The starting design is a 63-residue minibinder that lays two helices against its target, a ParB/Sulfiredoxin domain-containing protein from Pseudomonadota.

Target sequence: MLCALPVHFVRSDAILPNECHYPEHAASLAETLRREQLWRIPIVLECNSLAVMDGHHRLQAALQLKLAYVPCLLLGYGDVEVIATREGYLVTPQEIVRRARAQDLYPPKTTRHRFPSALPTCNVSVCLL

Starting binder: MSKEEIKLLYNRFMNEVTKTFQDLVNSLRRKGELTPEVLKEVKEMFKIIREALEAGYKAVMAL

This is the structural model for those sequences.
Amino acid sequence: MLCALPVHFVRSDAILPNECHYPEHAASLAETLRREQLWRIPIVLECNSLAVMDGHHRLQAALQLKLAYVPCLLLGYGDVEVIATREGYLVTPQEIVRRARAQDLYPPKTTRHRFPSALPTCNVSVCLL
Amino acid sequence: MSKEEIKLLYNRFMNEVTKTFQDLVNSLRRKGELTPEVLKEVKEMFKIIREALEAGYKAVMAL
């Protein structure tokens, strides 16, 4: 159950995207975070590489706000399904981690992860990040 | 104590620390005492405590 997992505060500059983002969506999330001052949903990372499984736009929002840390869950791919949502791309855990480490990003909306349960809320004040 | 119990305790303690620092910031803001310098110090204290908790968690999980 994801709600039983520890929330880790991970340096924003250590998190590795593997998929391009939509700049307008990231800016909208940054404005929401600035307005509400509340980080509601932790970013989900692969536990060894810190490759993003869920939260690419939230990561970009954190970078725009110059937050030093981000609340995260750290998972292995053992209980996580990932599929390609864009034709012509190889999407496997190994390829995701490879692209994250090489900064060889997929186009936007290429991957979709399915977690064994809903992502928990953490409700962390943004001013502390 | 099982590894699952250790994870639950860590998560509970981290949540309590986070709430404590959030309450501190809110109190300082209400009093008009939350200057940029004070906030920097509060963030540094929160960072130090988080790092100590993480280190303790890792040490216990290695047993």

Binder helix 1 runs from target A4 and P6, past target F9, to the target's V124–L128 stretch. Helix 2 shares much of this surface and also reaches target H8 and Y69. Below, target residues are always labeled as such, and all others belong to the binder. Every structure and effect described comes from computational prediction, not measurement. Each variant is compared with its parent, the best design up to that point.

## Variant 1: N11→A

The binder bearing N11→A is predicted to engage the target about as tightly as the parent does. On helix 1, asparagine and alanine both rest against target P6, so the amide seems to add little in this setting. The parent keeps N11.

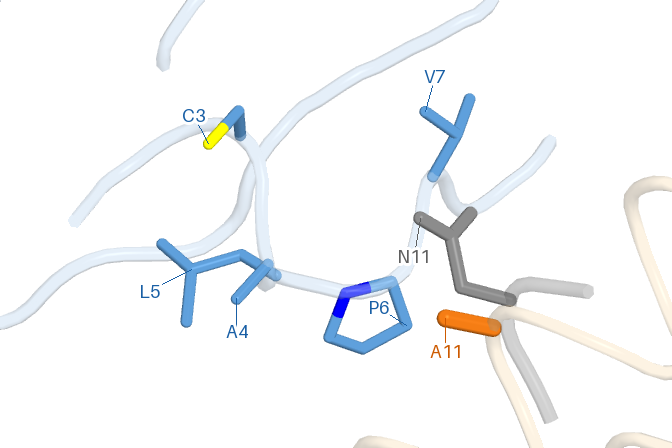
N11→A near target A4, L5 and P6, with the old side chain gray, the new one orange and target residues blue. Throughout, dashed lines are the polar contacts of just the one model drawn; only those that persist from model to model count as bonds in the text.

## Variant 2: L8→I

When L8→I is modeled, the stability of the complex is essentially unaffected. Leucine touches target A4, whereas isoleucine finds no lasting partner, and Q22 also loses target L128. These contacts appear dispensable, and the edit is not kept.

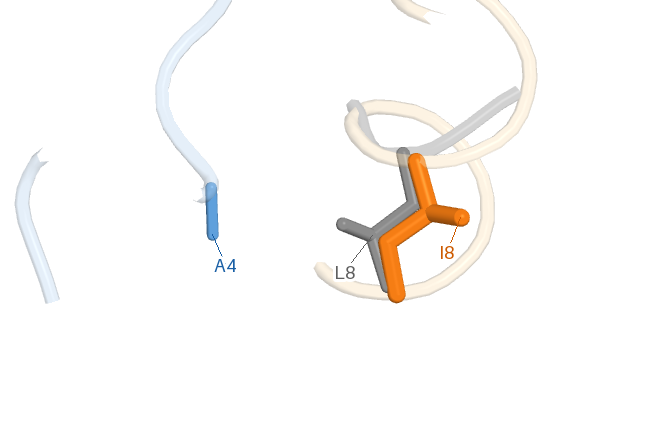
L8→I beside target A4.

## Variant 3: V25→E

For V25→E, predicted affinity shows no real departure from the parent's. This helix 1 position trades packing against target C127 for a hydrogen bond to target S125, while F21 loses target L128. Gain and losses may cancel, and V25 stays.

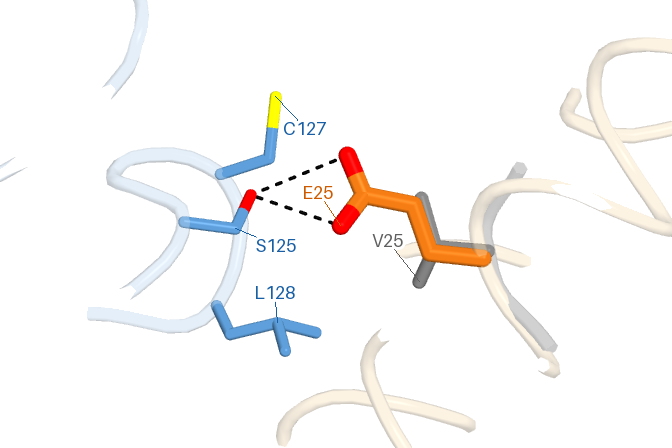
V25→E with target S125, C127 and L128.

## Variant 4: F21→L

With F21→L, predicted binding drops. The phenylalanine ring reaches from helix 1 to target L128, which the smaller leucine only grazes, and K47 comes away from target Y69. Hydrophobic character without the ring's reach seems insufficient, so F21 remains.

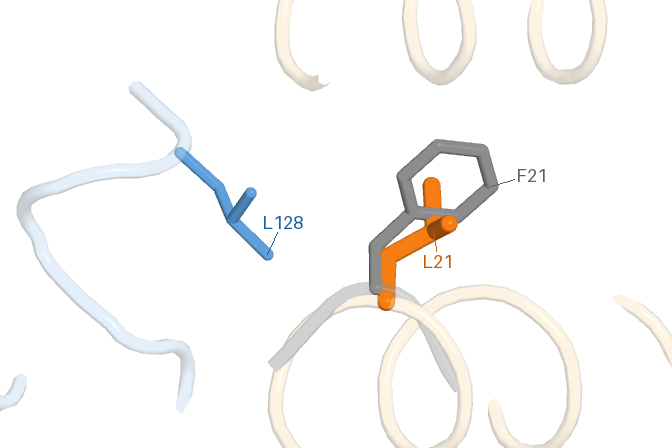
F21→L next to target L128.

## Variant 5: T18→I

The binder carrying T18→I is expected to hold the target more tightly than the parent does. Isoleucine keeps threonine's contact with target V124 and adds target F9, and a fully nonpolar side chain plausibly suits these hydrophobic neighbors better than a hydroxyl. Elsewhere on helix 1, Y10 gains a hydrogen bond to the backbone of target V7, while Q22 loses target L128. This variant becomes the parent.

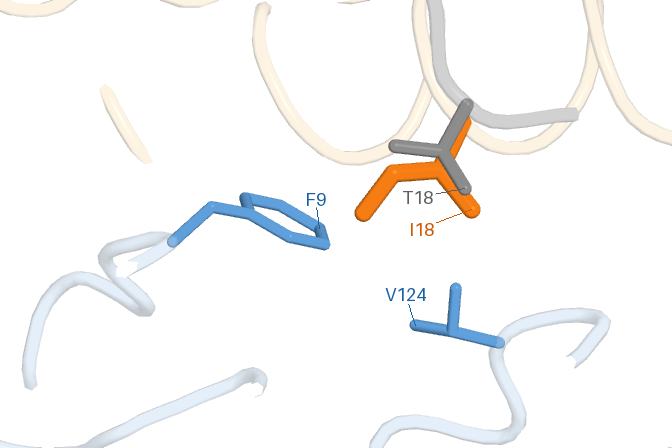
T18→I with target F9 and V124.

## Variant 6: Y10→F

Modeling Y10→F destabilizes the complex. The ring still lies against target P6, but without its hydroxyl it cannot bond to the backbone of target V7. N11 also loses its hydrogen bond to the backbone of target L5. These polar losses probably explain the decline, and Y10 is retained.

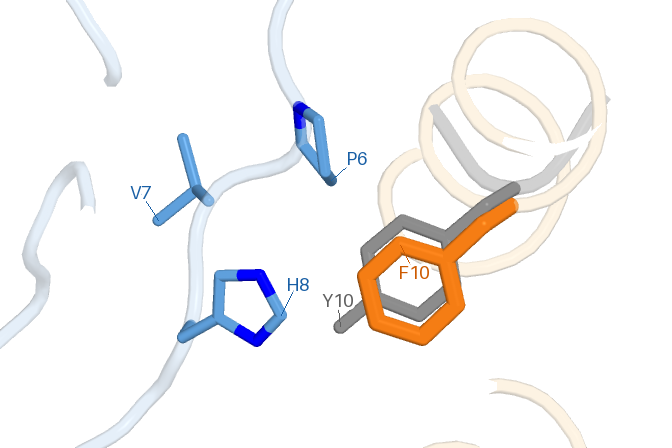
Y10→F near target P6, V7 and H8.

## Variant 7: E54→Q

The computed affinity with E54→Q is about that of the parent. On helix 2, glutamine stays against target H8 but hydrogen-bonds to the backbone of target F9 instead of to that histidine. One polar link apparently substitutes for another, and the parent is unchanged.

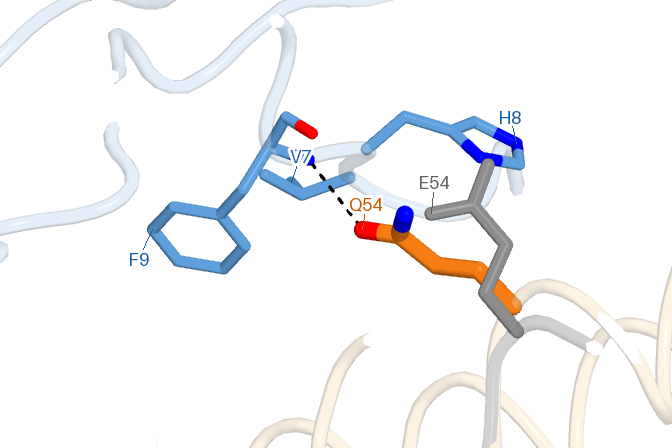
E54→Q alongside target V7, H8 and F9.

## Variant 8: K43→R

Given K43→R, modeled binding stays level. Both long, positive side chains extend from helix 2 to target L128, and a hydrogen bond simply moves from the backbone of target L129 to that of target C127. The edit is not carried forward.

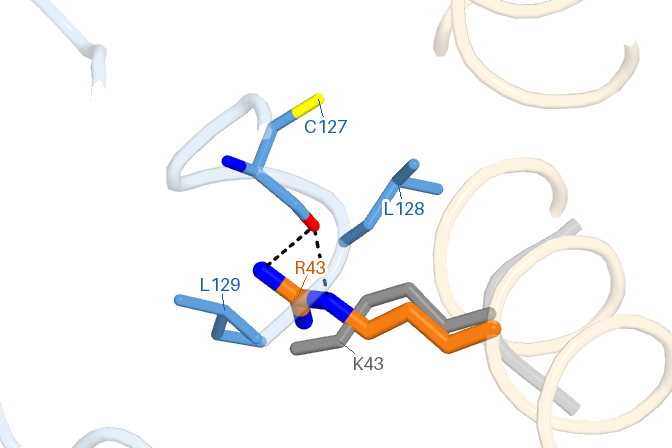
K43→R with target C127, L128 and L129.

## Variant 9: N11→A with I18 present

The binder bearing N11→A is predicted to engage the target more tightly than its parent. Here N11 hydrogen-bonds to the backbone of target A4 and L5, and alanine gives up those bonds to sit against target P6. Its neighbors rearrange: M14 and N15 gain contact with target P6, and N15 bonds to the backbone of target L5, while Y10 loses target P6 and V7 and M14 loses target F9.

The small side chain may let helix 1 settle differently against this loop. The same edit is neutral before T18→I, which shows that an edit's value can depend on its background. This variant becomes the parent.

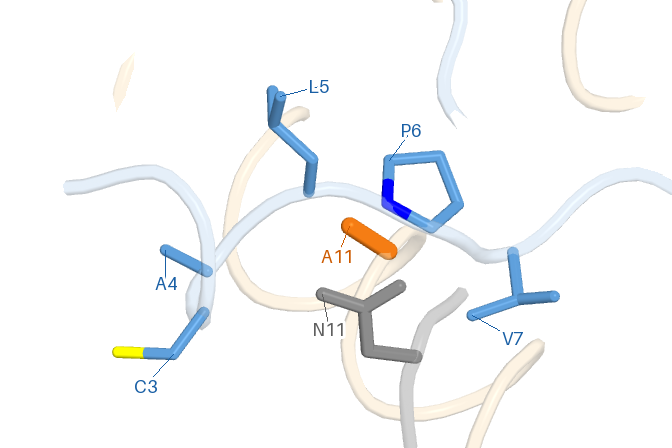
N11→A with target residues C3 through V7.

## Variant 10: M14→V

When M14→V is modeled, the complex is about as stable as before. Valine preserves methionine's contact with target P6, although packing is lost between N15 and target P6 and between E54 and target H8. A long side chain seems unnecessary here, but with no gain, M14 stays.

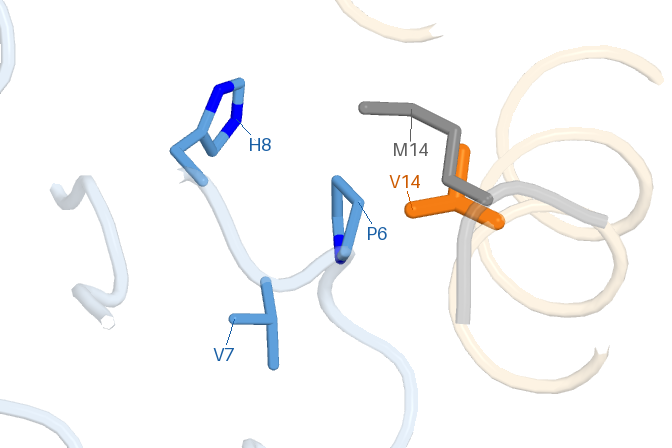
M14→V near target P6, V7 and H8.

## Variant 11: V25→I

Predicted affinity after V25→I roughly matches the parent's. Both side chains lean on target C127 and L128, so the extra carbon finds no new partner. The parent keeps valine.

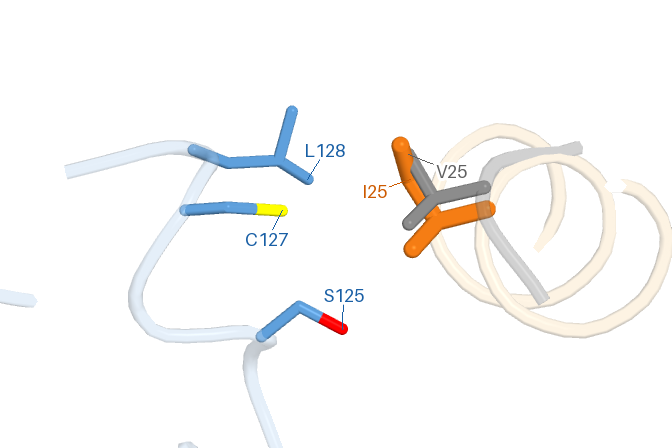
V25→I beside target S125, C127 and L128.

## Variant 12: V25→K

With V25→K, predicted binding drops sharply. Lysine keeps target C127 and hydrogen-bonds to target S125, but loses target L128. Polarity alone is an unlikely cause, since glutamate is tolerated in an earlier parent. The positive charge or the lost hydrophobic contact may matter, though the contacts do not settle which. The edit is discarded.

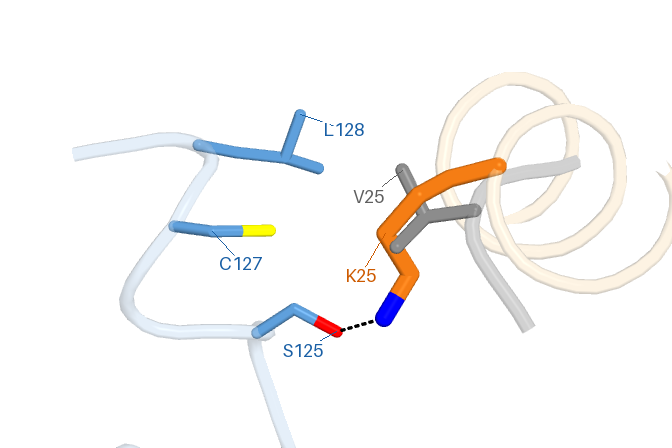
V25→K beside target S125, C127 and L128.

## Variant 13: A11→I

The binder carrying A11→I is expected to hold the target far less tightly than the parent does. Isoleucine touches target L5 as well as P6, F21 gains target L128, and R29 gains target Q37. However, N15 loses target P6, I18 loses target V7, and V25 loses target C127. Changes spread this far along helix 1 suggest that the added bulk shifts its seating. A11 remains.

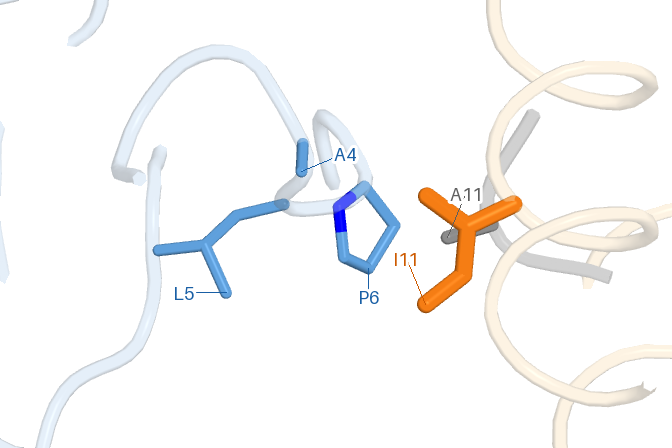
A11→I with target A4, L5 and P6.

## Variant 14: N15→W

Modeling N15→W strongly destabilizes the complex. Asparagine hydrogen-bonds to the backbone of target L5 and V7 and rests on target P6. Tryptophan keeps the bond to target L5 and spreads over target V7, P120, T121 and C122, but forfeits the other bond and the proline contact. E54 also stops packing against target H8. The broad ring apparently cannot replace a compact amide fitted to the backbone, and N15 stays.

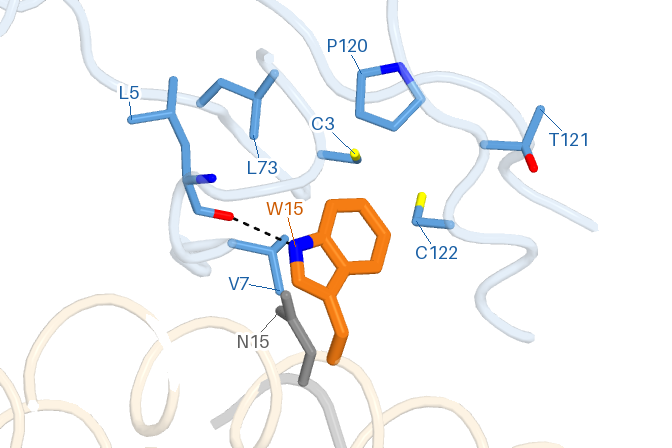
N15→W among target L5, V7, P120, T121 and C122.

## Variant 15: Q22→M

For Q22→M, predicted affinity improves greatly over the parent's. Glutamine lies against target V124 and S125 and bonds to the serine's backbone. Methionine gives up that bond, keeps both contacts and adds target F9 and L128. Its flexible, nonpolar chain probably ties these residues into one hydrophobic cluster.

Nearby on helix 1, F21 gains target L128, V25 moves from target C127 to S125, and N26 bonds to the backbone of target N123. On helix 2, E54 loses its packing against target H8. This variant becomes the parent.

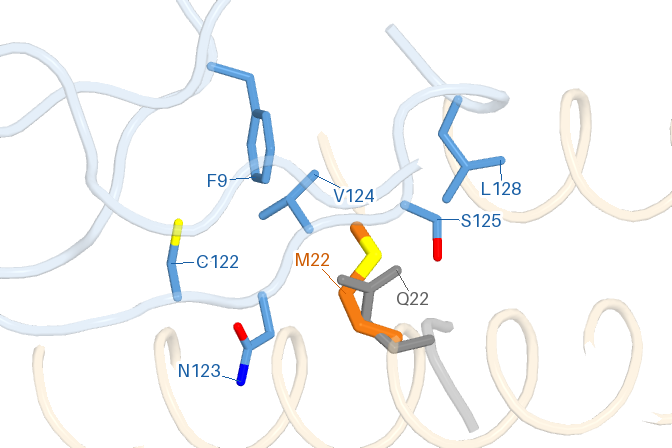
Q22→M with target F9, N123, V124, S125 and L128.

## Variant 16: F46→L

Given F46→L, computed binding falls steeply. From helix 2, phenylalanine spans target F9 and L128, while leucine reaches only the latter. V42 and K43 pick up target L128, but F21 loses it, and M22 and V25 both lose target S125. The ring likely supports the whole cluster, and F46 is retained.

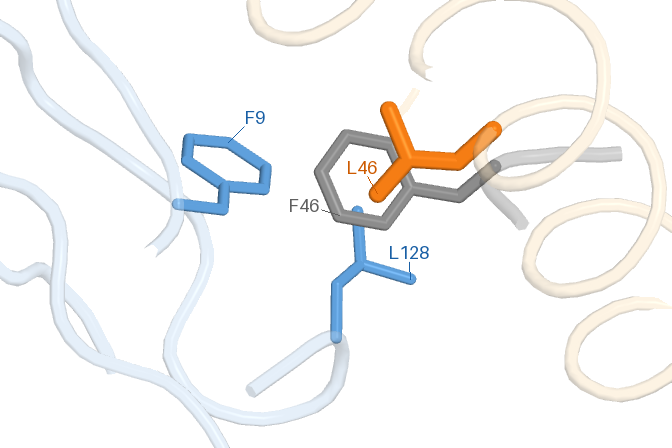
F46→L with target F9 and L128.

## Variant 17: A11→V

The binder bearing A11→V is predicted to engage the target less tightly than the parent does. Like isoleucine, valine adds target L5 to the contact with target P6. No lost contact explains the decline, but the two results together suggest little room for a branched hydrophobic side chain. Alanine stays.

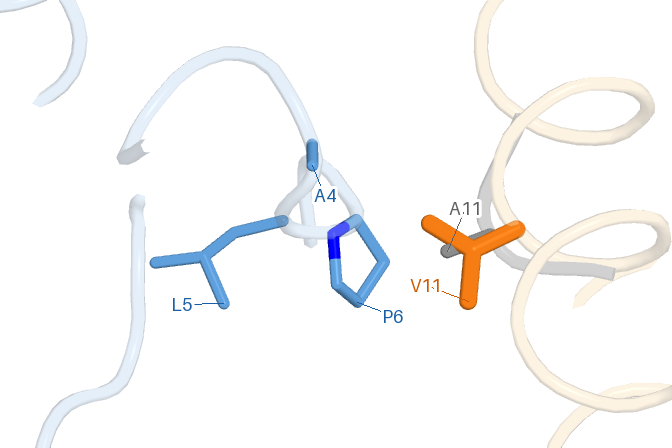
A11→V near target A4, L5 and P6.

## Variant 18: K43→F

When K43→F is modeled, the complex is destabilized. In this parent lysine only brushes target C127 and L128. Phenylalanine settles against target L128, but M22 loses target F9. Since arginine is tolerated in an earlier parent, a rigid ring may disturb the cluster where a flexible chain does not. The edit is dropped.

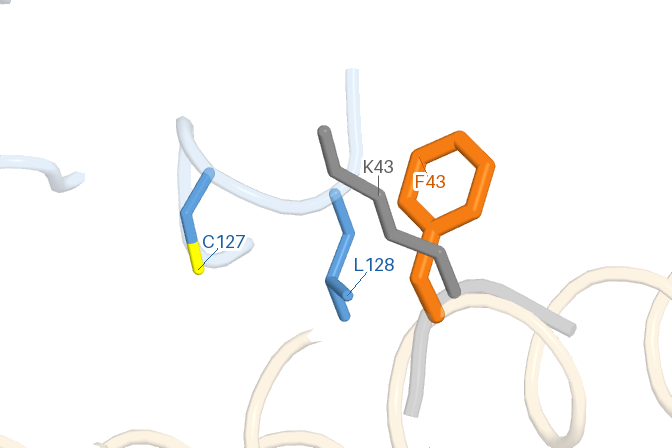
K43→F next to target C127 and L128.

## Variant 19: Y57→G

Predicted affinity with Y57→G shows a large decline from the parent's. Tyrosine covers target P6 and H8, whereas glycine makes no stable contact, and E54 loses its hydrogen bond to target H8. Besides removing that surface, glycine may loosen helix 2. Y57 is kept.

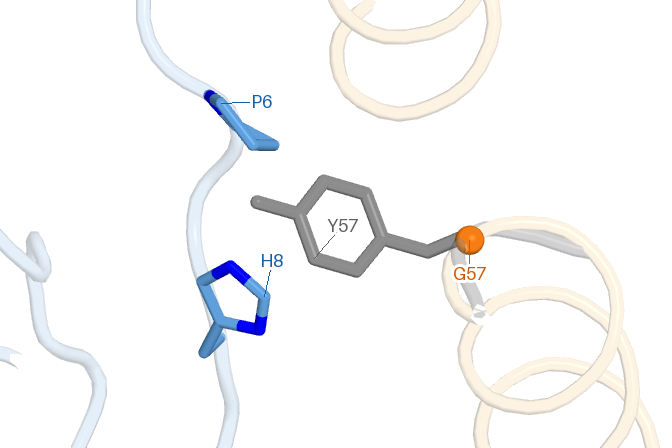
Y57→G with target P6 and H8.

## The resulting design

The best design overall carries T18→I, N11→A and Q22→M. It is predicted to bind far better than the starting design, and its interface is modeled with confidence.

Final binder: MSKEEIKLLYARFMNEVIKTFMDLVNSLRRKGELTPEVLKEVKEMFKIIREALEAGYKAVMAL

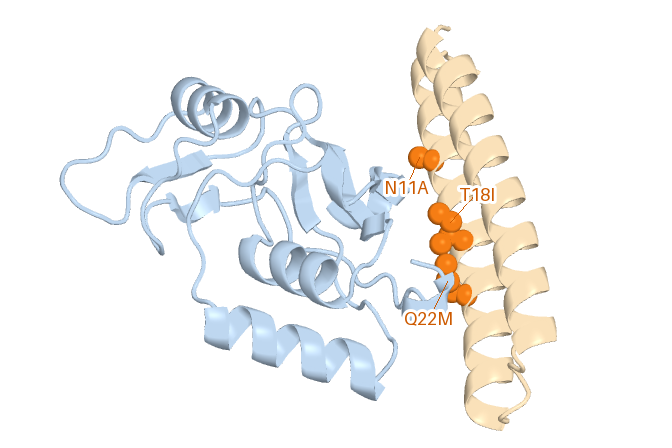
The whole final complex, with the target pale blue, the binder pale orange and binder side chains A11, I18 and M22 as orange spheres.

The predictions favor a hydrophobic center over target F9, V124 and L128, built from nonpolar I18 and M22 and the aromatic rings of F21 and F46. At the target's L5–V7 loop they favor a small residue at position 11 once I18 is present, and an amide at 15 that bonds to the backbone. Y57 covers target P6 and H8, with a hydrogen-bonding residue at 54 beside it. Tyrosine is preferred to phenylalanine at 10, although that comparison predates the rearrangement around A11.

Positions 14, 25, 43 and 54 accept some substitutions without predicted gain. The models disfavor valine or isoleucine at 11, tryptophan at 15, lysine at 25, phenylalanine at 43, and removal of the rings at 21, 46 and 57. Several of these edits add contacts yet weaken predicted binding, so a new contact is best judged together with what its neighbors lose.